# Interface changes in a minibinder against a cadmium efflux system accessory protein

The target was the cadmium efflux system accessory protein from Actinomycetota.

Target sequence: MRKQTDPPVCEVDCVHADKVDELRPVVGGLNGVGEAVANLADDTRFKVLYALSQSELCVCDVAAVVGATTAATSYHLRLLYRTGLVDCRRDGRLVYYRLAEDKMRPVLEAIKSYVLATQVP

Starting binder sequence: MKKEALKKLAKEMKKSYDELDEEIKENPDEAIYIVFSRLDMKDAIPKELDEMIDNEEDMEELMQILWEIIKELN

Predicted starting complex, target first:
Amino acid sequence: MRKQTDPPVCEVDCVHADKVDELRPVVGGLNGVGEAVANLADDTRFKVLYALSQSELCVCDVAAVVGATTAATSYHLRLLYRTGLVDCRRDGRLVYYRLAEDKMRPVLEAIKSYVLATQVP
Amino acid sequence: MKKEALKKLAKEMKKSYDELDEEIKENPDEAIYIVFSRLDMKDAIPKELDEMIDNEEDMEELMQILWEIIKELN
């Protein structure tokens, strides 16, 4: 018969210590995810970023594609530019925006695919 | 002072606006955002004004104020 000197395994600290120890470094290494997601967490800003993953566009063309005002589009482009998600270049009188890093493209496609899958009745 | 920052930015915007093709100037409500973007990419937006922009409406209000100043600068 077990005596009081042995504490219960898993009821005080961990239910499955082996899984906790295995997962702790993996989960603990997921830093910066909240900030990265927050940069994408606006319907208009996501649409702006997605449009730029498909083509380089000036502010007026982005506004037309996403169906937003030029003011709203300019606001989101500034945020995306400052976070490093988009770049811009001057070409004549216009400023053209583009996706700054190609590695973001599959992330945007995955989010789009997930959202479309959850909306299927 | 925000008034001095507004006047300074409006002067820079007017210089850039005057360089635009006449076809672009046919829609000044869009043209001012093009000009603002050109200055923003050069980090030419004063910090006091940058702090005024917390949402889409703030951007629109700021641009309206700047456009009124630009129209008076002849």

All structures and binding outcomes described here were computed, not measured.

## 1. D54L and E56W

Binder loop residue Asp54 made a backbone hydrogen bond to target Tyr75, while Glu56, in helix 5, touched target Ala72 and Tyr75 and hydrogen-bonded to His76. Per the model, D54L with E56W probably impaired recognition of the target. The variant could not be placed reliably, and the effects of removing the two acids could not be separated.

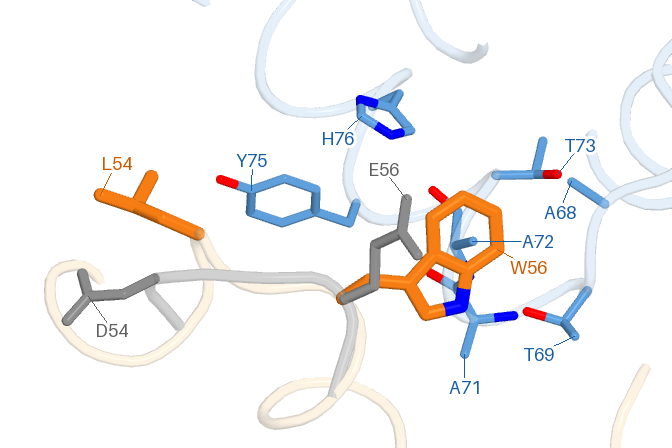
D54L and E56W overlaid on the earlier pose near target Ala72, Tyr75 and His76, with old side chains gray, new ones orange and target residues blue. Dashes in these pictures mark polar contacts in a single prediction; the text counts only contacts that most of the models share.

## 2. S37F

Ser37, in binder helix 3, touched target Val95 and hydrogen-bonded to Tyr97. Bearing S37F, the binder was predicted to bind less strongly. Phe37 lay against target Ser74 and Arg78 instead, and binder residues 34, 36 and 38 lost contacts. The ring was probably too large for the serine's site.

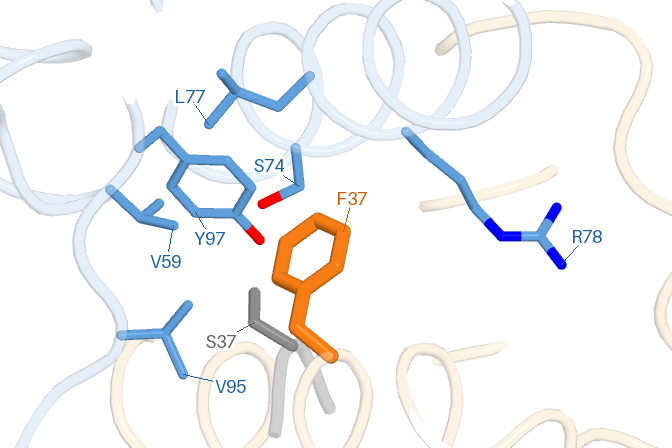
S37F among target Ser74, Arg78, Val95 and Tyr97.

## 3. I24M and E56V

Ile24, in binder helix 2, rested against target Arg93, and Glu56 hydrogen-bonded to target His76. Predicted affinity with I24M and E56V showed a large decline from the running best. No dependable bound structure emerged. Valine cannot supply the bond to His76, a plausible cause, although I24M may have contributed.

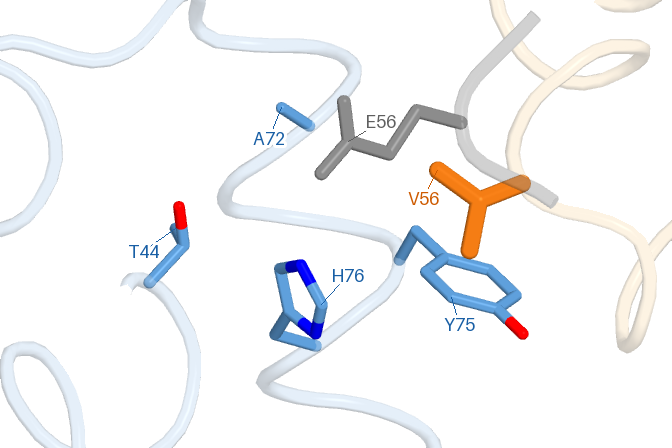
E56V overlaid on the earlier pose near target Ala72, Tyr75 and His76.

## 4. I34N

Ile34, in binder helix 3, touched target Cys60 and Leu94. Per the model, I34N probably enhanced recognition, and the variant became the running best. Asn34 kept only the Leu94 contact, and binder Phe36 lost target Arg78. These contacts did not explain the gain, though a small polar group may suit the edge of the target's strand.

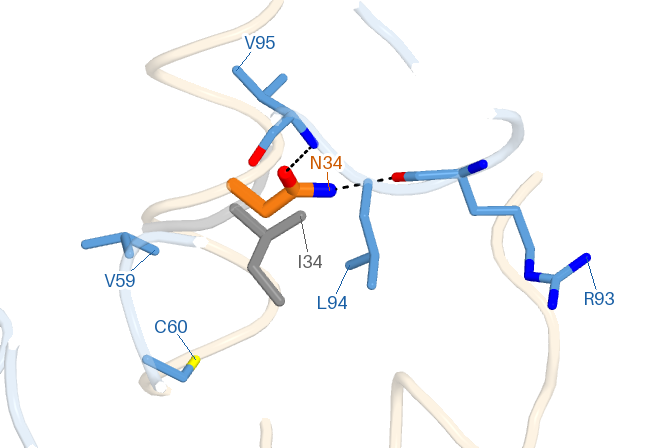
I34N beside target Cys60, Arg93, Leu94 and Val95.

## 5. I24F and Y33A

Binder Ile24 touched target Arg93, while Tyr33, in helix 3, lay across target Thr70, Ala71 and Ser74. Bearing I24F and Y33A, the binder was predicted to bind more strongly, and both changes were carried forward.

Phe24 met target Leu94, and Ala33 met target Val59. Binder Asp29 and Glu60 gained hydrogen bonds to target Thr70 and Thr69, respectively, and Phe36 regained target Arg78. Removing the tyrosine may have let helix 3 settle closer, but neither change could be credited alone.

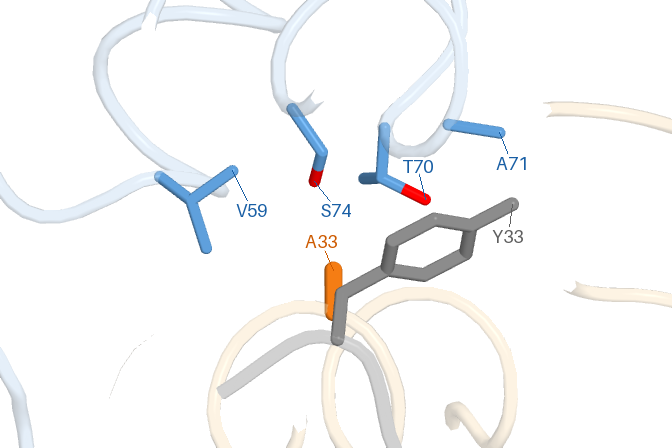
Y33A near target Val59, Thr70, Ala71 and Ser74.

## 6. F24L

Phe24, in binder helix 2, leaned on target Leu94. Predicted affinity with F24L declined from the running best. Leu24 touched target Arg93 and Leu94, and binder Arg38 gained a hydrogen bond to the Arg93 backbone. However, binder Leu20 and Phe36 lost target Arg93 and Arg78, respectively, suggesting that the aromatic ring supported a better overall fit.

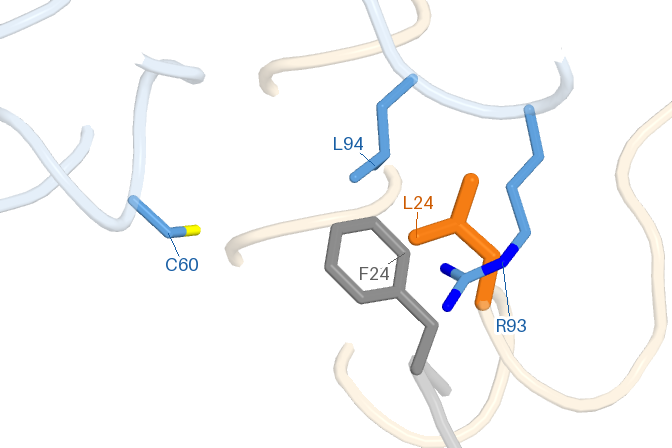
F24L beside target Cys60, Arg93 and Leu94.

## 7. I32V and M63L

Ile32, in binder helix 3, had no lasting contact with the target, and Met63, in helix 5, touched target Ala71. Per the model, I32V with M63L probably impaired recognition. Leu63 still reached Ala71, binder Glu30 gained target Thr70, and binder Ser37 lost its packing against target Tyr97. These small shifts offered no clear explanation.

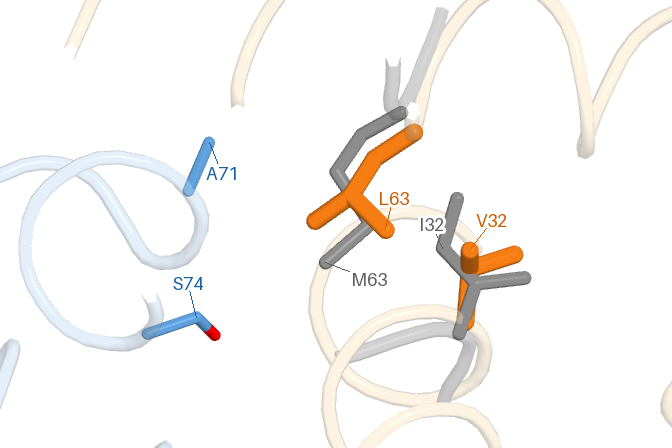
I32V and M63L with target Ala71 and Ser74.

## 8. L20Q and E56S

Binder loop residue Leu20 lay against target Arg93. Binder Glu56 contacted target Ala72, Tyr75 and His76, close to the like charge of Asp42. Bearing L20Q and E56S, the binder was predicted to bind far less strongly. Its position became uncertain. Serine was probably too short to replace glutamate, though the lost leucine may also have mattered.

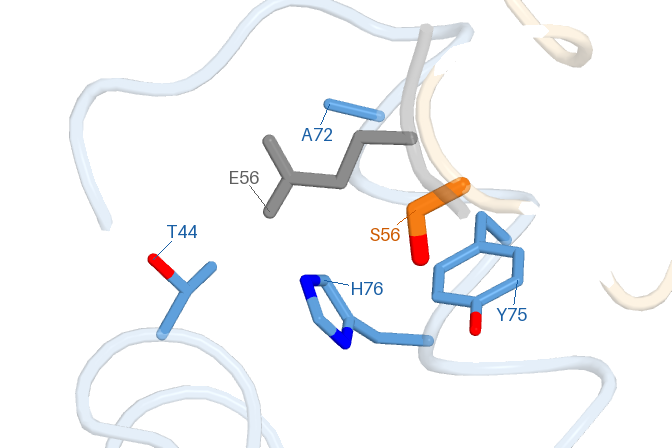
E56S overlaid on the earlier pose near target Ala72, Tyr75 and His76.

## 9. N34W

In the running best, binder Asn34 touched target Leu94 and by now hydrogen-bonded to the backbone of target Arg93 and Val95. Predicted affinity with N34W fell steeply. Trp34 touched Arg93 and Leu94 without those bonds, and binder Leu20, Asp29 and Ala33 lost contacts. The bulky indole probably displaced its neighbors while failing to replace the amide's pairing with the backbone.

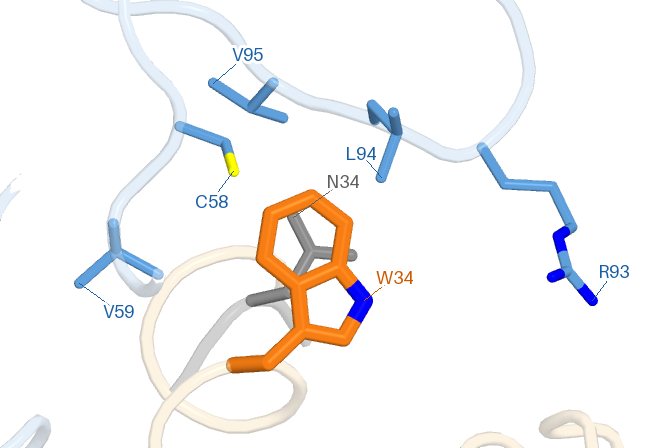
N34W against target Arg93, Leu94 and Val95.

## 10. D21A and E56Q

Binder loop residue Asp21 formed a salt bridge with target Arg93, and Glu56 hydrogen-bonded to target His76. Per the model, D21A with E56Q probably impaired recognition severely. No reliable complex was obtained. Glutamine keeps glutamate's length, so lost negative charge at either or both positions was a likely cause.

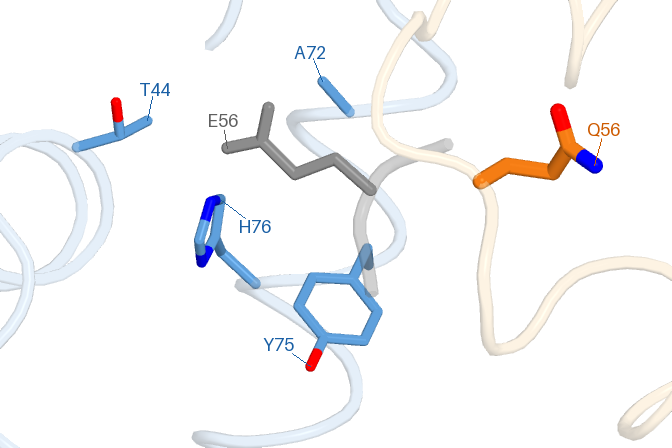
E56Q overlaid on the earlier pose near target Ala72, Tyr75 and His76.

## 11. F24L and E60N

Binder Phe24 touched target Leu94, while Glu60, in helix 5, hydrogen-bonded to target Thr69 and touched Ala71. Bearing F24L and E60N, the binder was predicted to bind far less strongly. It had no well-defined placement. F24L alone had cost less, suggesting that Asn60 added to the harm, for reasons that remained unclear.

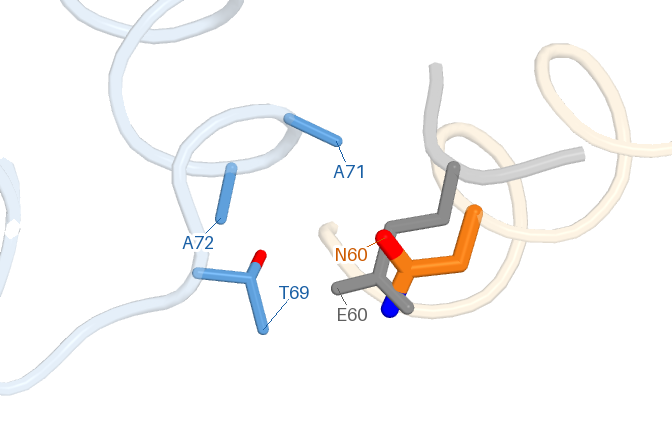
E60N near target Thr69, Ala71 and Ala72.

## 12. E56D

Binder Glu56 reached along the target helix bearing Ala72, Tyr75 and His76. Predicted affinity with E56D alone dropped far below the running best. The binder could no longer be positioned with confidence. Aspartate keeps the charge but is one methylene shorter, which implied that reach toward His76 mattered.

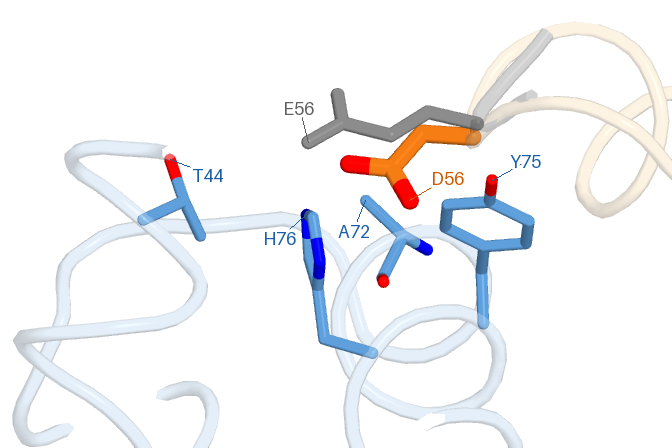
E56D overlaid on the earlier pose near target Ala72, Tyr75 and His76.

## 13. R38M and N55S

Arg38, in binder helix 3, touched target Val95 and sat near the like-charged target Arg90. Binder loop residue Asn55 only grazed target Tyr75. Per the model, R38M with N55S probably enhanced recognition, and both changes entered the running best.

Met38 lay against target Arg93 and Val95, Ser55 remained marginal, and binder Met59 regained target Ser74. Exchanging charge repulsion for nonpolar contact was the likeliest reason, although R38M was not tested alone.

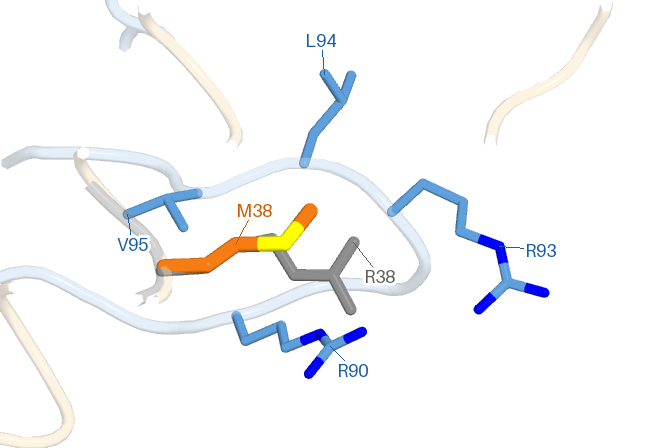
R38M among target Arg90, Arg93 and Val95.

## 14. E30D

Glu30, in binder helix 3, touched target Cys60. Bearing E30D, the binder was predicted to bind with about unchanged strength, and the change was not kept. Asp30 still met Cys60, though binder Glu56 lost target Tyr75. Either acid appeared long enough here.

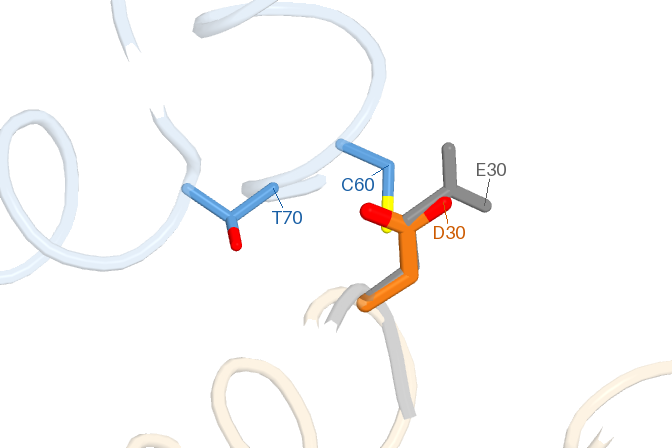
E30D near target Cys60 and Thr70.

## 15. E56L

Binder Glu56 touched target Ala72 and Tyr75 and hydrogen-bonded to His76, despite the nearby target Asp42. Predicted affinity with E56L declined sharply from the running best. Leu56 retained Ala72 and Tyr75 but lost His76. Binder Asp54 lost its bond to Tyr75, and Met59 lost target Ala71 and Ser74. The polar link to His76 apparently outweighed any repulsion from Asp42.

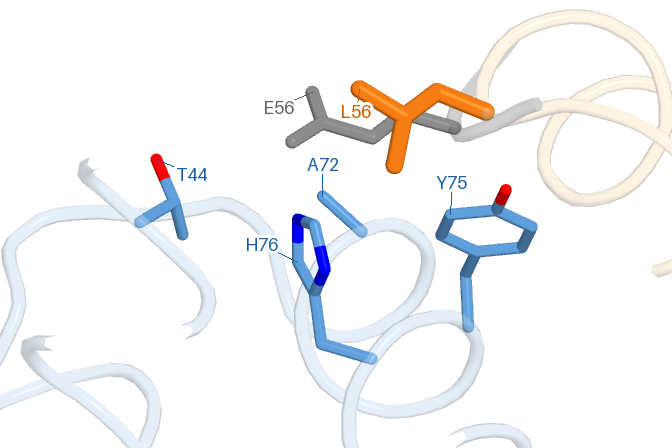
E56L beside target Ala72, Tyr75 and His76.

## 16. D29N and A33L

In binder helix 3, Asp29 made a backbone hydrogen bond to target Thr70, and Ala33 touched target Val59 and Thr70. Per the model, D29N with A33L probably impaired recognition. Asn29 made no persistent contact, and Leu33 traded Val59 for target Ala71. Binder Asn34, Ser37 and Glu56 also lost contacts. Leucine may have crowded the helix outward, though its effect was not isolated.

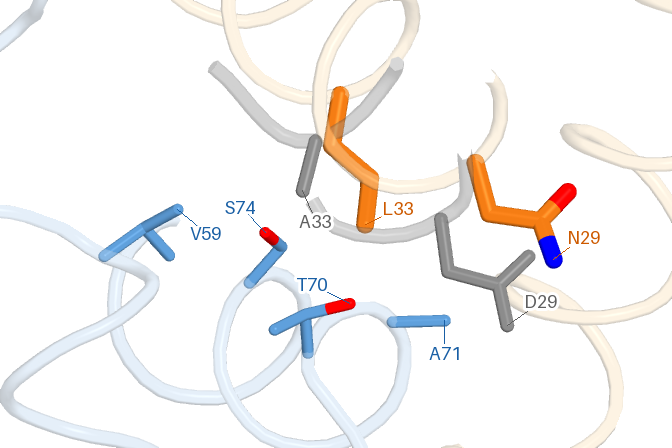
D29N and A33L near target Val59, Thr70 and Ala71.

## 17. D54N and E60A

Binder Asp54 made a backbone hydrogen bond to target Tyr75, while Glu60 bonded to target Thr69 and touched Ala71. Bearing D54N and E60A, the binder was predicted to bind about as strongly, and the running best was retained. Asn54 preserved the backbone bond, Ala60 merely brushed Ala71, and binder Asp29 and Met63 lost their contacts. The Thr69 bond therefore seemed dispensable, at least alongside D54N.

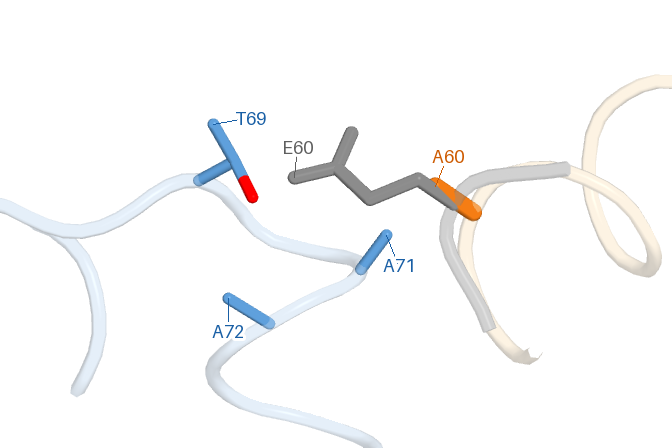
E60A near target Thr69, Ala71 and Ala72.

## 18. M59L and M63N

In binder helix 5, Met59 spanned target Ala71, Ser74 and Tyr75, and Met63 also touched Ala71. Predicted affinity with M59L and M63N fell far below the running best. Neither new residue reached Ala71, and binder Leu20 and Asp29 lost contacts. A new salt bridge from binder Glu19 to target Arg90 did not compensate. Losing the nonpolar cover over Ala71 was a plausible cause.

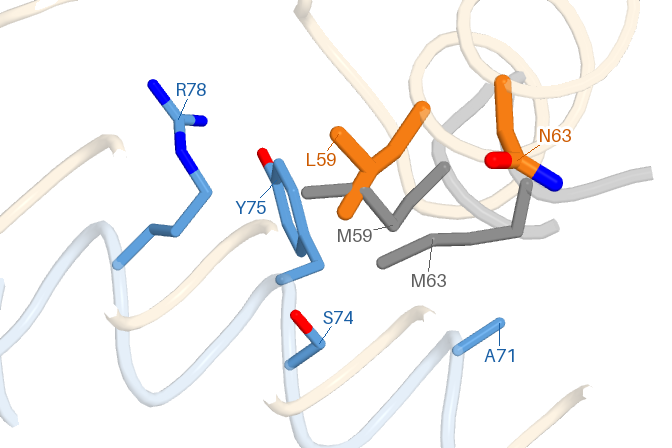
M59L and M63N beside target Ala71, Ser74 and Tyr75.

## The best design and what the predictions favored

Variant 13 was the overall best. It carried I24F, Y33A, I34N, R38M and N55S, had a confidently modelled interface, and was predicted to bind far better than the starting design.

Final binder sequence: MKKEALKKLAKEMKKSYDELDEEFKENPDEAIANVFSMLDMKDAIPKELDEMIDSEEDMEELMQILWEIIKELN

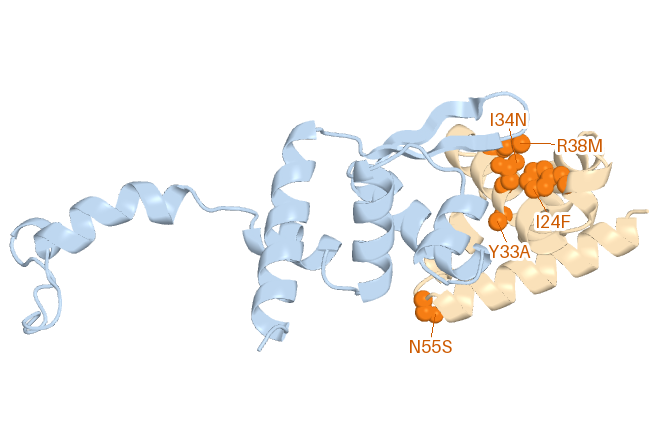
The final complex, with the target pale blue, the binder pale orange and side chains that differ from the start as orange spheres.

The predictions most consistently favored glutamate at binder position 56, reaching target His76. Every variant that replaced it fared worse, and aspartate or leucine alone caused large losses. Nearby, the binder's methionines at 59 and 63 were favored as a pair over target Ala71.

Along binder helix 3, the predictions favored compact residues: alanine at 33 against target Val59, asparagine at 34 bonding to the backbone of target Arg93 and Val95, and serine at 37 bonding to target Tyr97. Phenylalanine at binder position 24 suited target Leu94, and uncharged methionine at 38 suited the surface near target Arg90 and Arg93. The evidence for positions 33 and 38 came only from paired changes.

Binder positions 30, 54 and 60 tolerated some changes, while the salt bridges from binder Asp40 and Asp50 to target Arg78 went untested. The predictions argued against shortening or neutralizing Glu56, adding bulk at 33, 34 or 37 and, more tentatively, placing a positive charge at 38.